Student: The target is a nucleotidyltransferase family protein from Nitrospirota.

Target sequence: MKAMILAAGYGTRLRPLTNDLPKPLLPVGPRPLIYYNLLLLKKYGITDVFINVHYLADKIIKEVGNGLRLGMNITYSEEPQILGTGGGIKQIQTAIARGTFLVVNADILIDLNLDKLVEFHHRKKAAATLVLRDDPEVDRFGAIEVDPKDQIRNILGKTSWSGEKSRRMMFTGVHVMEPHVMDYVPPRTFYSITDAYVEMLRQNEKLFGYVTRGYWNDIGELDRYKKADRDLKQGKIRLSYIRSETAV

Starting binder: DVFRQFFRHVLANAGGRALADALPGHAEKHRDELRALPPDQLAWAVRMAKKRFPPADFREFLRTLFP

Tutor: Every structure and outcome here is a computational prediction, with no laboratory measurement behind it.

Student: The first mutant combines R17→L and M48→N. In the binder, R17 on helix 2 has no steady target contact, while M48 on helix 3 rests against the target's Y184. What happens?

Tutor: It badly underperforms the starting design in silico, and cannot be placed on the target with confidence. Small, polar asparagine may be a poor partner for the tyrosine ring, though R17→L could contribute. The start remains the incumbent, the design each mutant is built from.

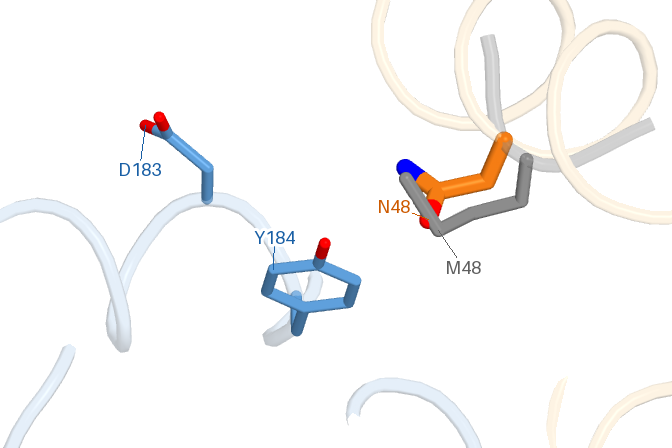
M48→N near target D183 and Y184, with the old side chain gray, the new one orange and target residues blue. In every panel, a dashed line is a polar contact in that particular model; a bond that most other predictions lack is treated as absent in the text.

Student: What about L11→Q on binder helix 1 with R59→A on helix 4? Neither original residue keeps contact with the target.

Tutor: This mutant ranks about level with the incumbent and is not kept. The replacements make no steady contact either, which may be why little changes.

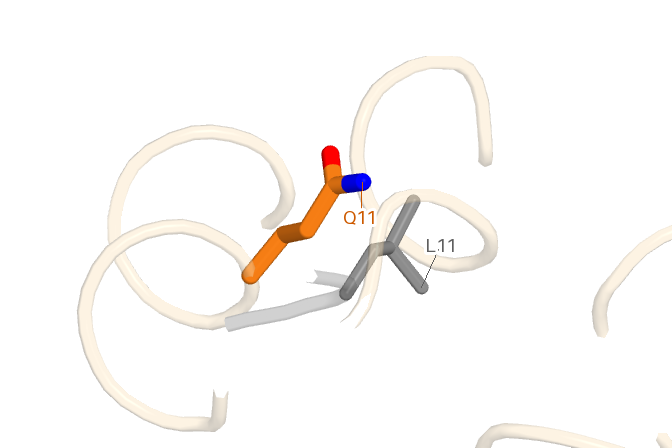
L11→Q, with the old binder overlaid on the new pose and no target residue near enough to draw.

Student: The binder's F7, on helix 1, also lacks a steady partner. How does F7→I fare?

Tutor: About the same, so F7 stays. Isoleucine reaches the target's Y191, but that contact brings no clear predicted advantage here.

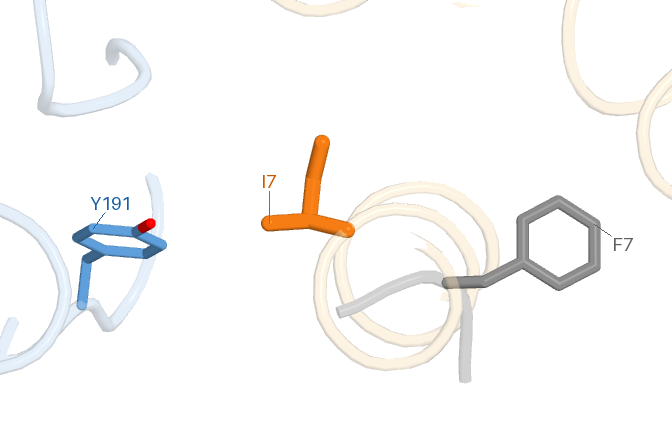
F7→I beside target Y191, with the old binder overlaid on the new pose.

Student: Next are M48→W and K51→T on helix 3. Both original side chains lie against target Y184, and K51 also has a backbone hydrogen bond with target Q203.

Tutor: The pair underperforms severely in silico, leaving no reliable pose. Tryptophan may crowd the site, while short, branched threonine may lose lysine's packing and suit the helix less well. Their effects cannot be separated.

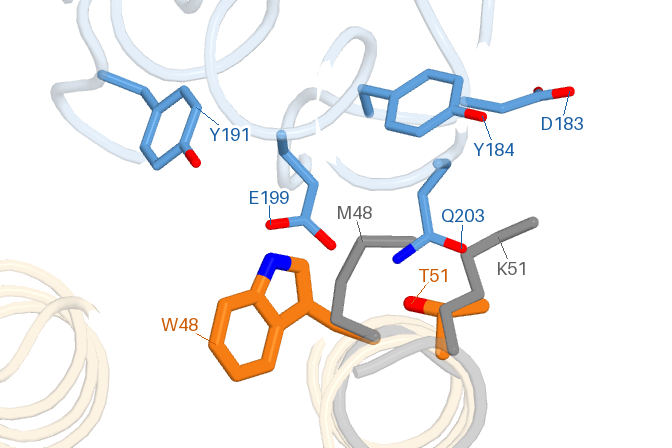
M48→W and K51→T among target residues including Y184, E199 and Q203.

Student: And L11→Q alone, replacing that leucine with no steady target contact?

Tutor: It is roughly a tie, and the incumbent stands. Glutamine finds no lasting partner in this pose either.

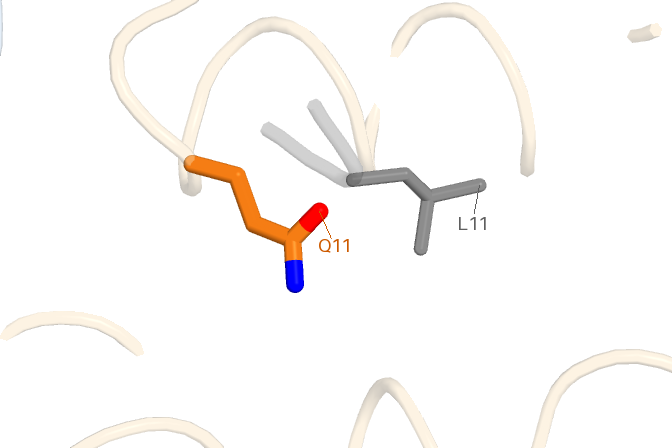
L11→Q, with the old binder superimposed on the new pose and no target residue within drawing range.

Student: How about P38→D with Q41→E? The binder's loop residue P38 grazes target R188. Q41, on helix 3, rests on target P187 and hydrogen-bonds to its backbone.

Tutor: In silico it underperforms by a wide margin, and its placement becomes uncertain. Glutamine can donate a hydrogen bond to a backbone carbonyl, whereas charged glutamate cannot. That is a plausible cause, though losing proline could also loosen the loop.

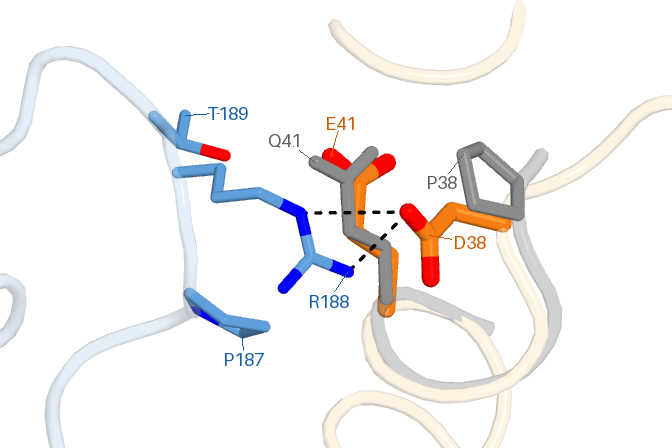
Q41→E and P38→D near target P187, R188 and T189.

Student: V10→L changes binder helix 1 and F53→L changes a loop. Neither old residue touches the target consistently. What follows?

Tutor: This mutant outperforms the incumbent in silico, and both edits carry forward. L10 only brushes target R202, and L53 has no steady contact. However, the pose shifts, and the binder's F7 now lies against target P186, T189 and Y191. The benefit may be indirect, through a better seating of helix 1, and neither edit can be credited alone.

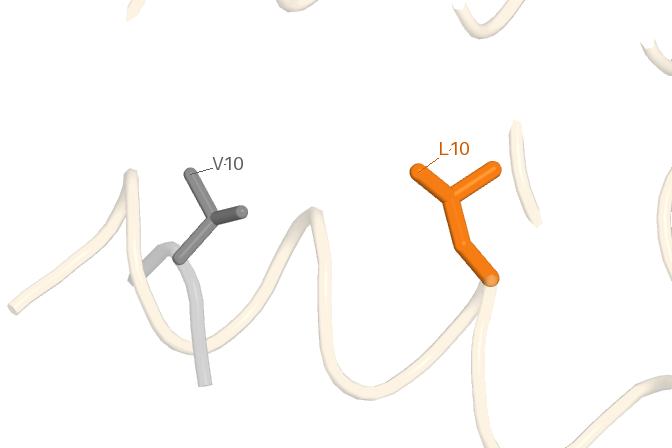
V10→L, with the old binder overlaid on the new pose and no target residue close enough to show.

Student: On that incumbent, what do A14→G and Q41→R do? The binder's loop residue A14 skims target R202, and Q41 still holds the backbone of target P187.

Tutor: They underperform heavily in silico. G14 has no steady contact, and binder F7 loses target P186. R41 hydrogen-bonds to the backbones of target P187 and R188, but brings its positive charge close to that of R188. Repulsion, or glycine's flexibility, may outweigh the added bonding.

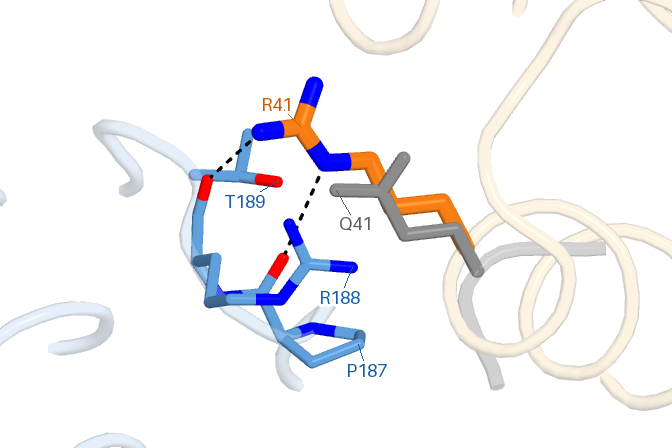
Q41→R beside target P187, R188 and T189.

Student: What about F7→R, now that this phenylalanine sits against target P186, T189 and Y191?

Tutor: That single edit underperforms sharply in silico. Arginine makes no steady contact and the pose moves. Binder W44 gains target Y191, but binder L11 and M48 lose target D195 and E199, respectively. The patch formed by the proline and tyrosine rings seems to prefer a nonpolar partner.

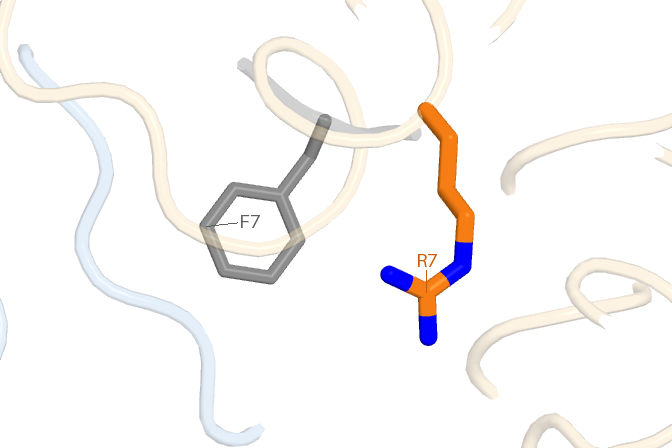
F7→R, with the old binder superimposed on the new pose and no target residue near enough to draw.

Student: L11→Q comes up again. In this incumbent, the leucine leans on the target's D195. How does it do?

Tutor: Here it outperforms in silico and becomes the incumbent. Glutamine keeps the packing and adds a hydrogen bond to D195, whose carboxylate suits an amide donor better than a hydrocarbon. The same edit probably makes no difference in the starting pose because D195 is out of reach there.

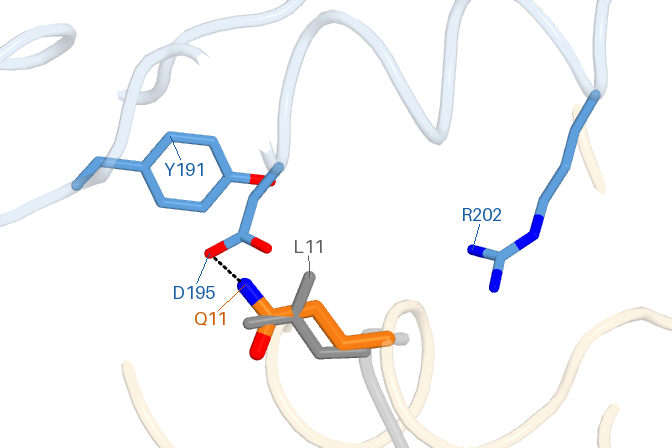
L11→Q among target Y191, D195 and R202.

Student: And L62→F, on binder helix 4, where the leucine has no regular contact with the target?

Tutor: The prediction is essentially unchanged, so L62 stays. Phenylalanine also remains outside the interface, and its bulk appears to be tolerated.

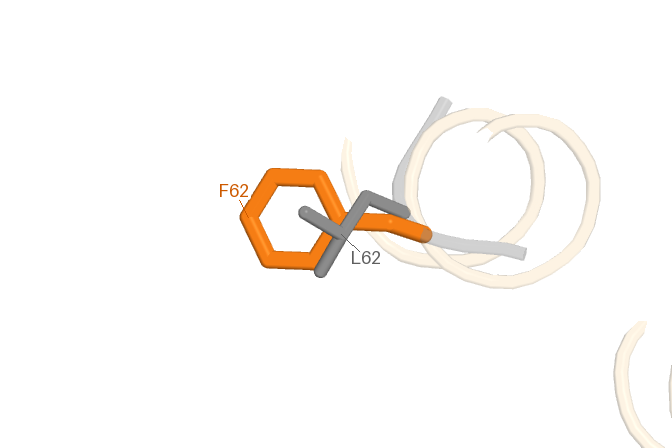
L62→F, with no target residue within drawing range.

Student: Take F3→M with P38→Y. In the incumbent, F3 on helix 1 nestles against target P186 and T189, and P38 rests on target R188.

Tutor: The mutant greatly underperforms in silico. Neither replacement holds a contact. Binder Q11 gains a hydrogen bond to target Y191, but binder F7 leaves that ring and binder L10 loses a backbone hydrogen bond with target R202. Binder D40 also shifts its packing from target P187 to R188. Either edit may unsettle the fit along this target loop.

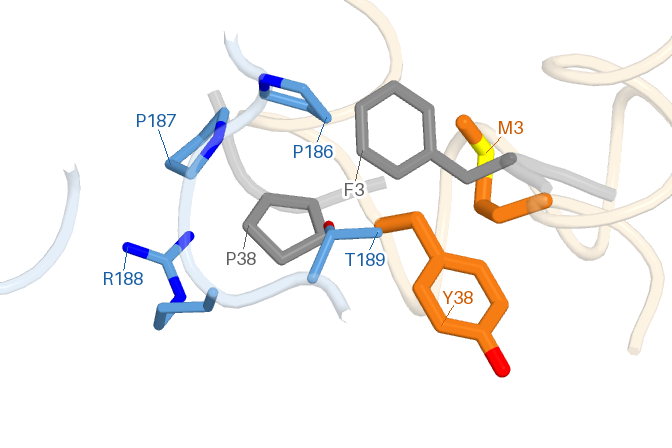
F3→M and P38→Y along target P186, P187, R188 and T189.

Student: What of W44→V with K51→L? W44, on binder helix 3, spans target Y184 through P187 and hydrogen-bonds to the backbones of D183 and V185. Binder K51 meets target Y184 and Q203.

Tutor: It underperforms drastically in silico, with no dependable pose. Valine has neither tryptophan's broad ring nor its side-chain hydrogen-bond donor, so it probably cannot serve as the same anchor. K51→L may add to the loss.

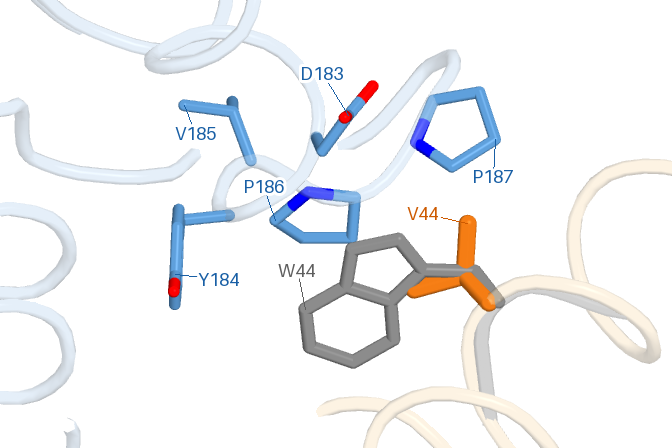
W44→V near target D183 through P187, with the mutant overlaid on the earlier design's pose.

Student: Suppose that tryptophan changes by W44→M, together with D40→W. The binder's D40, on helix 3, touches target P187 and forms a salt bridge with target R188.

Tutor: This too underperforms by a long way in silico, and no placement is convincing. Methionine is nonpolar but cannot reproduce the ring's hydrogen bonding, while D40→W removes the charge that pairs with R188. Either loss could be responsible.

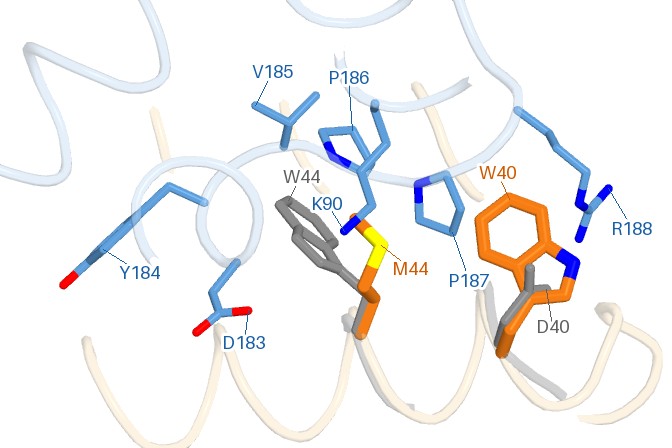
W44→M and D40→W near target residues including Y184, P187 and R188, with the mutant overlaid on the earlier design's pose.

Student: How do R4→P and Q11→R fare on helix 1? R4 lightly touches target T189 and F190, and Q11 has its hydrogen bond to target D195.

Tutor: Together they underperform steeply in silico. P4 has no steady contact, and R11 only grazes target Y191, D195 and E199, despite a charge that complements the acids. Target Y191 trades binder F7 for W44, and binder L10 loses its bond with target R202. Proline may distort the helix, and arginine may be too long to replace glutamine.

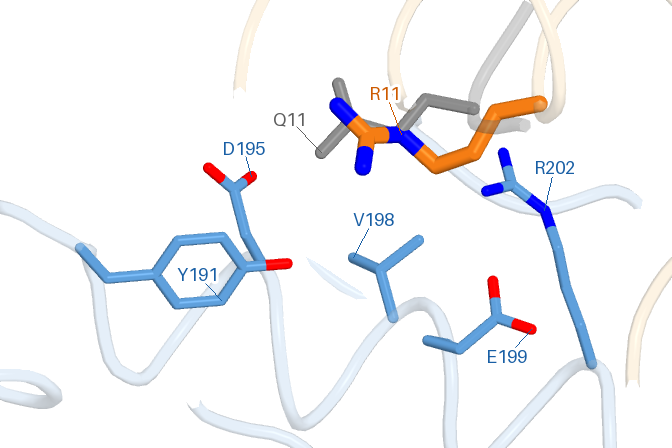
Q11→R near target Y191, D195 and E199, with the old binder overlaid on the new pose.

Student: What about F3→A and Q11→M, replacing the ring against target P186 and T189 and the amide bonded to target D195?

Tutor: In silico, that mutant underperforms severely. A3 has no steady contact, and M11 settles against target Y191 and E199 instead of D195. Binder F7 again loses target Y191, and binder L10 its bond with target R202. Alanine is probably too small to cover the loop, and methionine cannot donate the hydrogen bond, but their shares are unresolved.

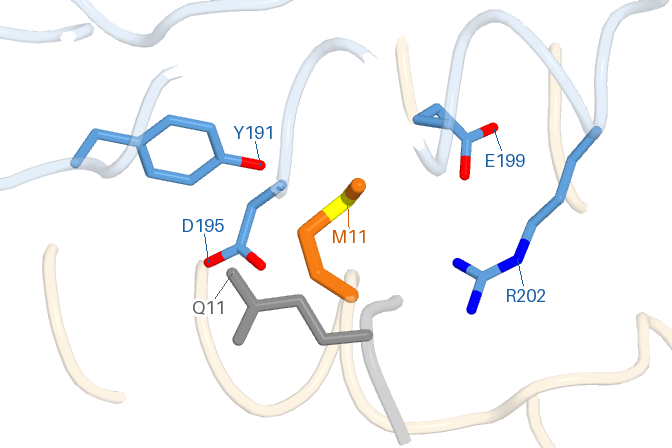
Q11→M among target Y191, D195, E199 and R202.

Student: Consider Q41→F and R52→Y on helix 3. Q41 bonds to the backbone of target P187. R52 forms a salt bridge with target E199, though it lies near the target's positive R202.

Tutor: The combination underperforms heavily in silico and has no trustworthy pose. Removing the amide donor and the salt bridge may cost more than any relief from repulsion.

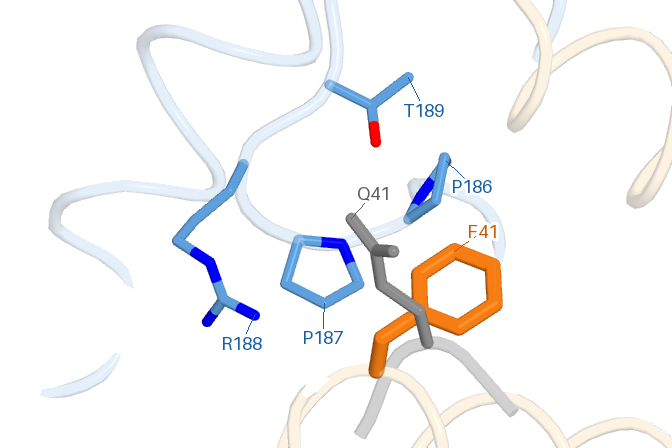
Q41→F beside target P186, P187, R188 and T189.

Student: And F7→I with P24→R? Binder F7 contacts target P186, T189 and Y191, while P24, on binder helix 2, has no steady target partner.

Tutor: This mutant outperforms the incumbent in silico, and both edits are kept. I7 retains P186 and Y191 but not T189, and R24 makes no steady contact. Target R202 gains packing from binder R52 and loses its bond with binder L10. These contacts do not clearly explain the improvement. Replacing proline might steady helix 2, but neither edit is isolated in this background.

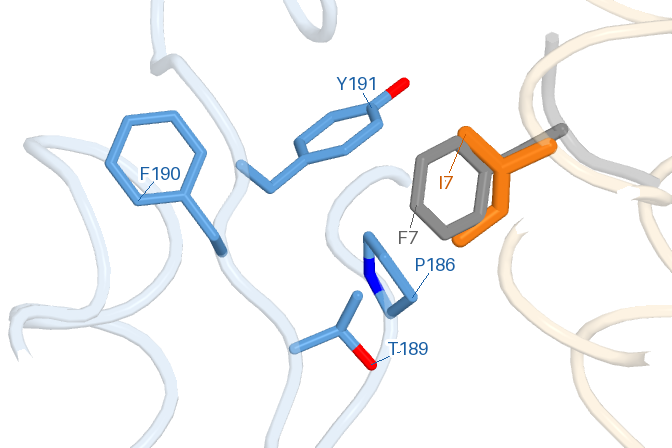
F7→I near target P186, T189, F190 and Y191.

Student: Which design is best overall?

Tutor: That one, carrying F7→I, V10→L, L11→Q, P24→R and F53→L. It far outperforms the start in silico, with a confidently predicted interface.

Final binder: DVFRQFIRHLQANAGGRALADALRGHAEKHRDELRALPPDQLAWAVRMAKKRLPPADFREFLRTLFP

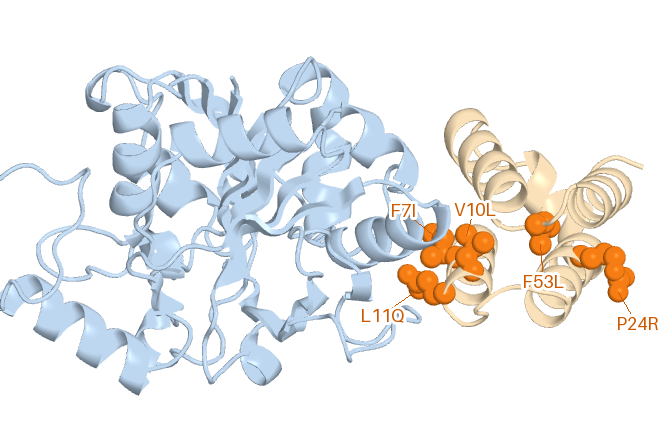
The final complex, with the target pale blue, the binder pale orange and side chains that differ from the start as orange spheres.

Student: What does this target want from a binder?

Tutor: On binder helix 3, the predictions favor tryptophan at 44, covering target Y184 through P187 and bonding to the nearby backbone. They favor an acid at 40 for target R188 and a neutral amide at 41 for the backbone of target P187. Long binder side chains complete that face: K51 against target Y184 and Q203, and M48 and positively charged R52 against target E199.

On binder helix 1, they favor phenylalanine at 3 against target P186, a nonpolar residue at 7 against target P186 and Y191, and glutamine at 11 once the pose brings target D195 within reach.

They disfavor arginine at binder position 7. With less certainty, because those edits come in pairs, they also argue against shrinking F3 or W44, putting a charge or ring at 41, replacing M48 or K51, adding proline to helix 1, and giving up the salt bridges or the hydrogen bond to target D195.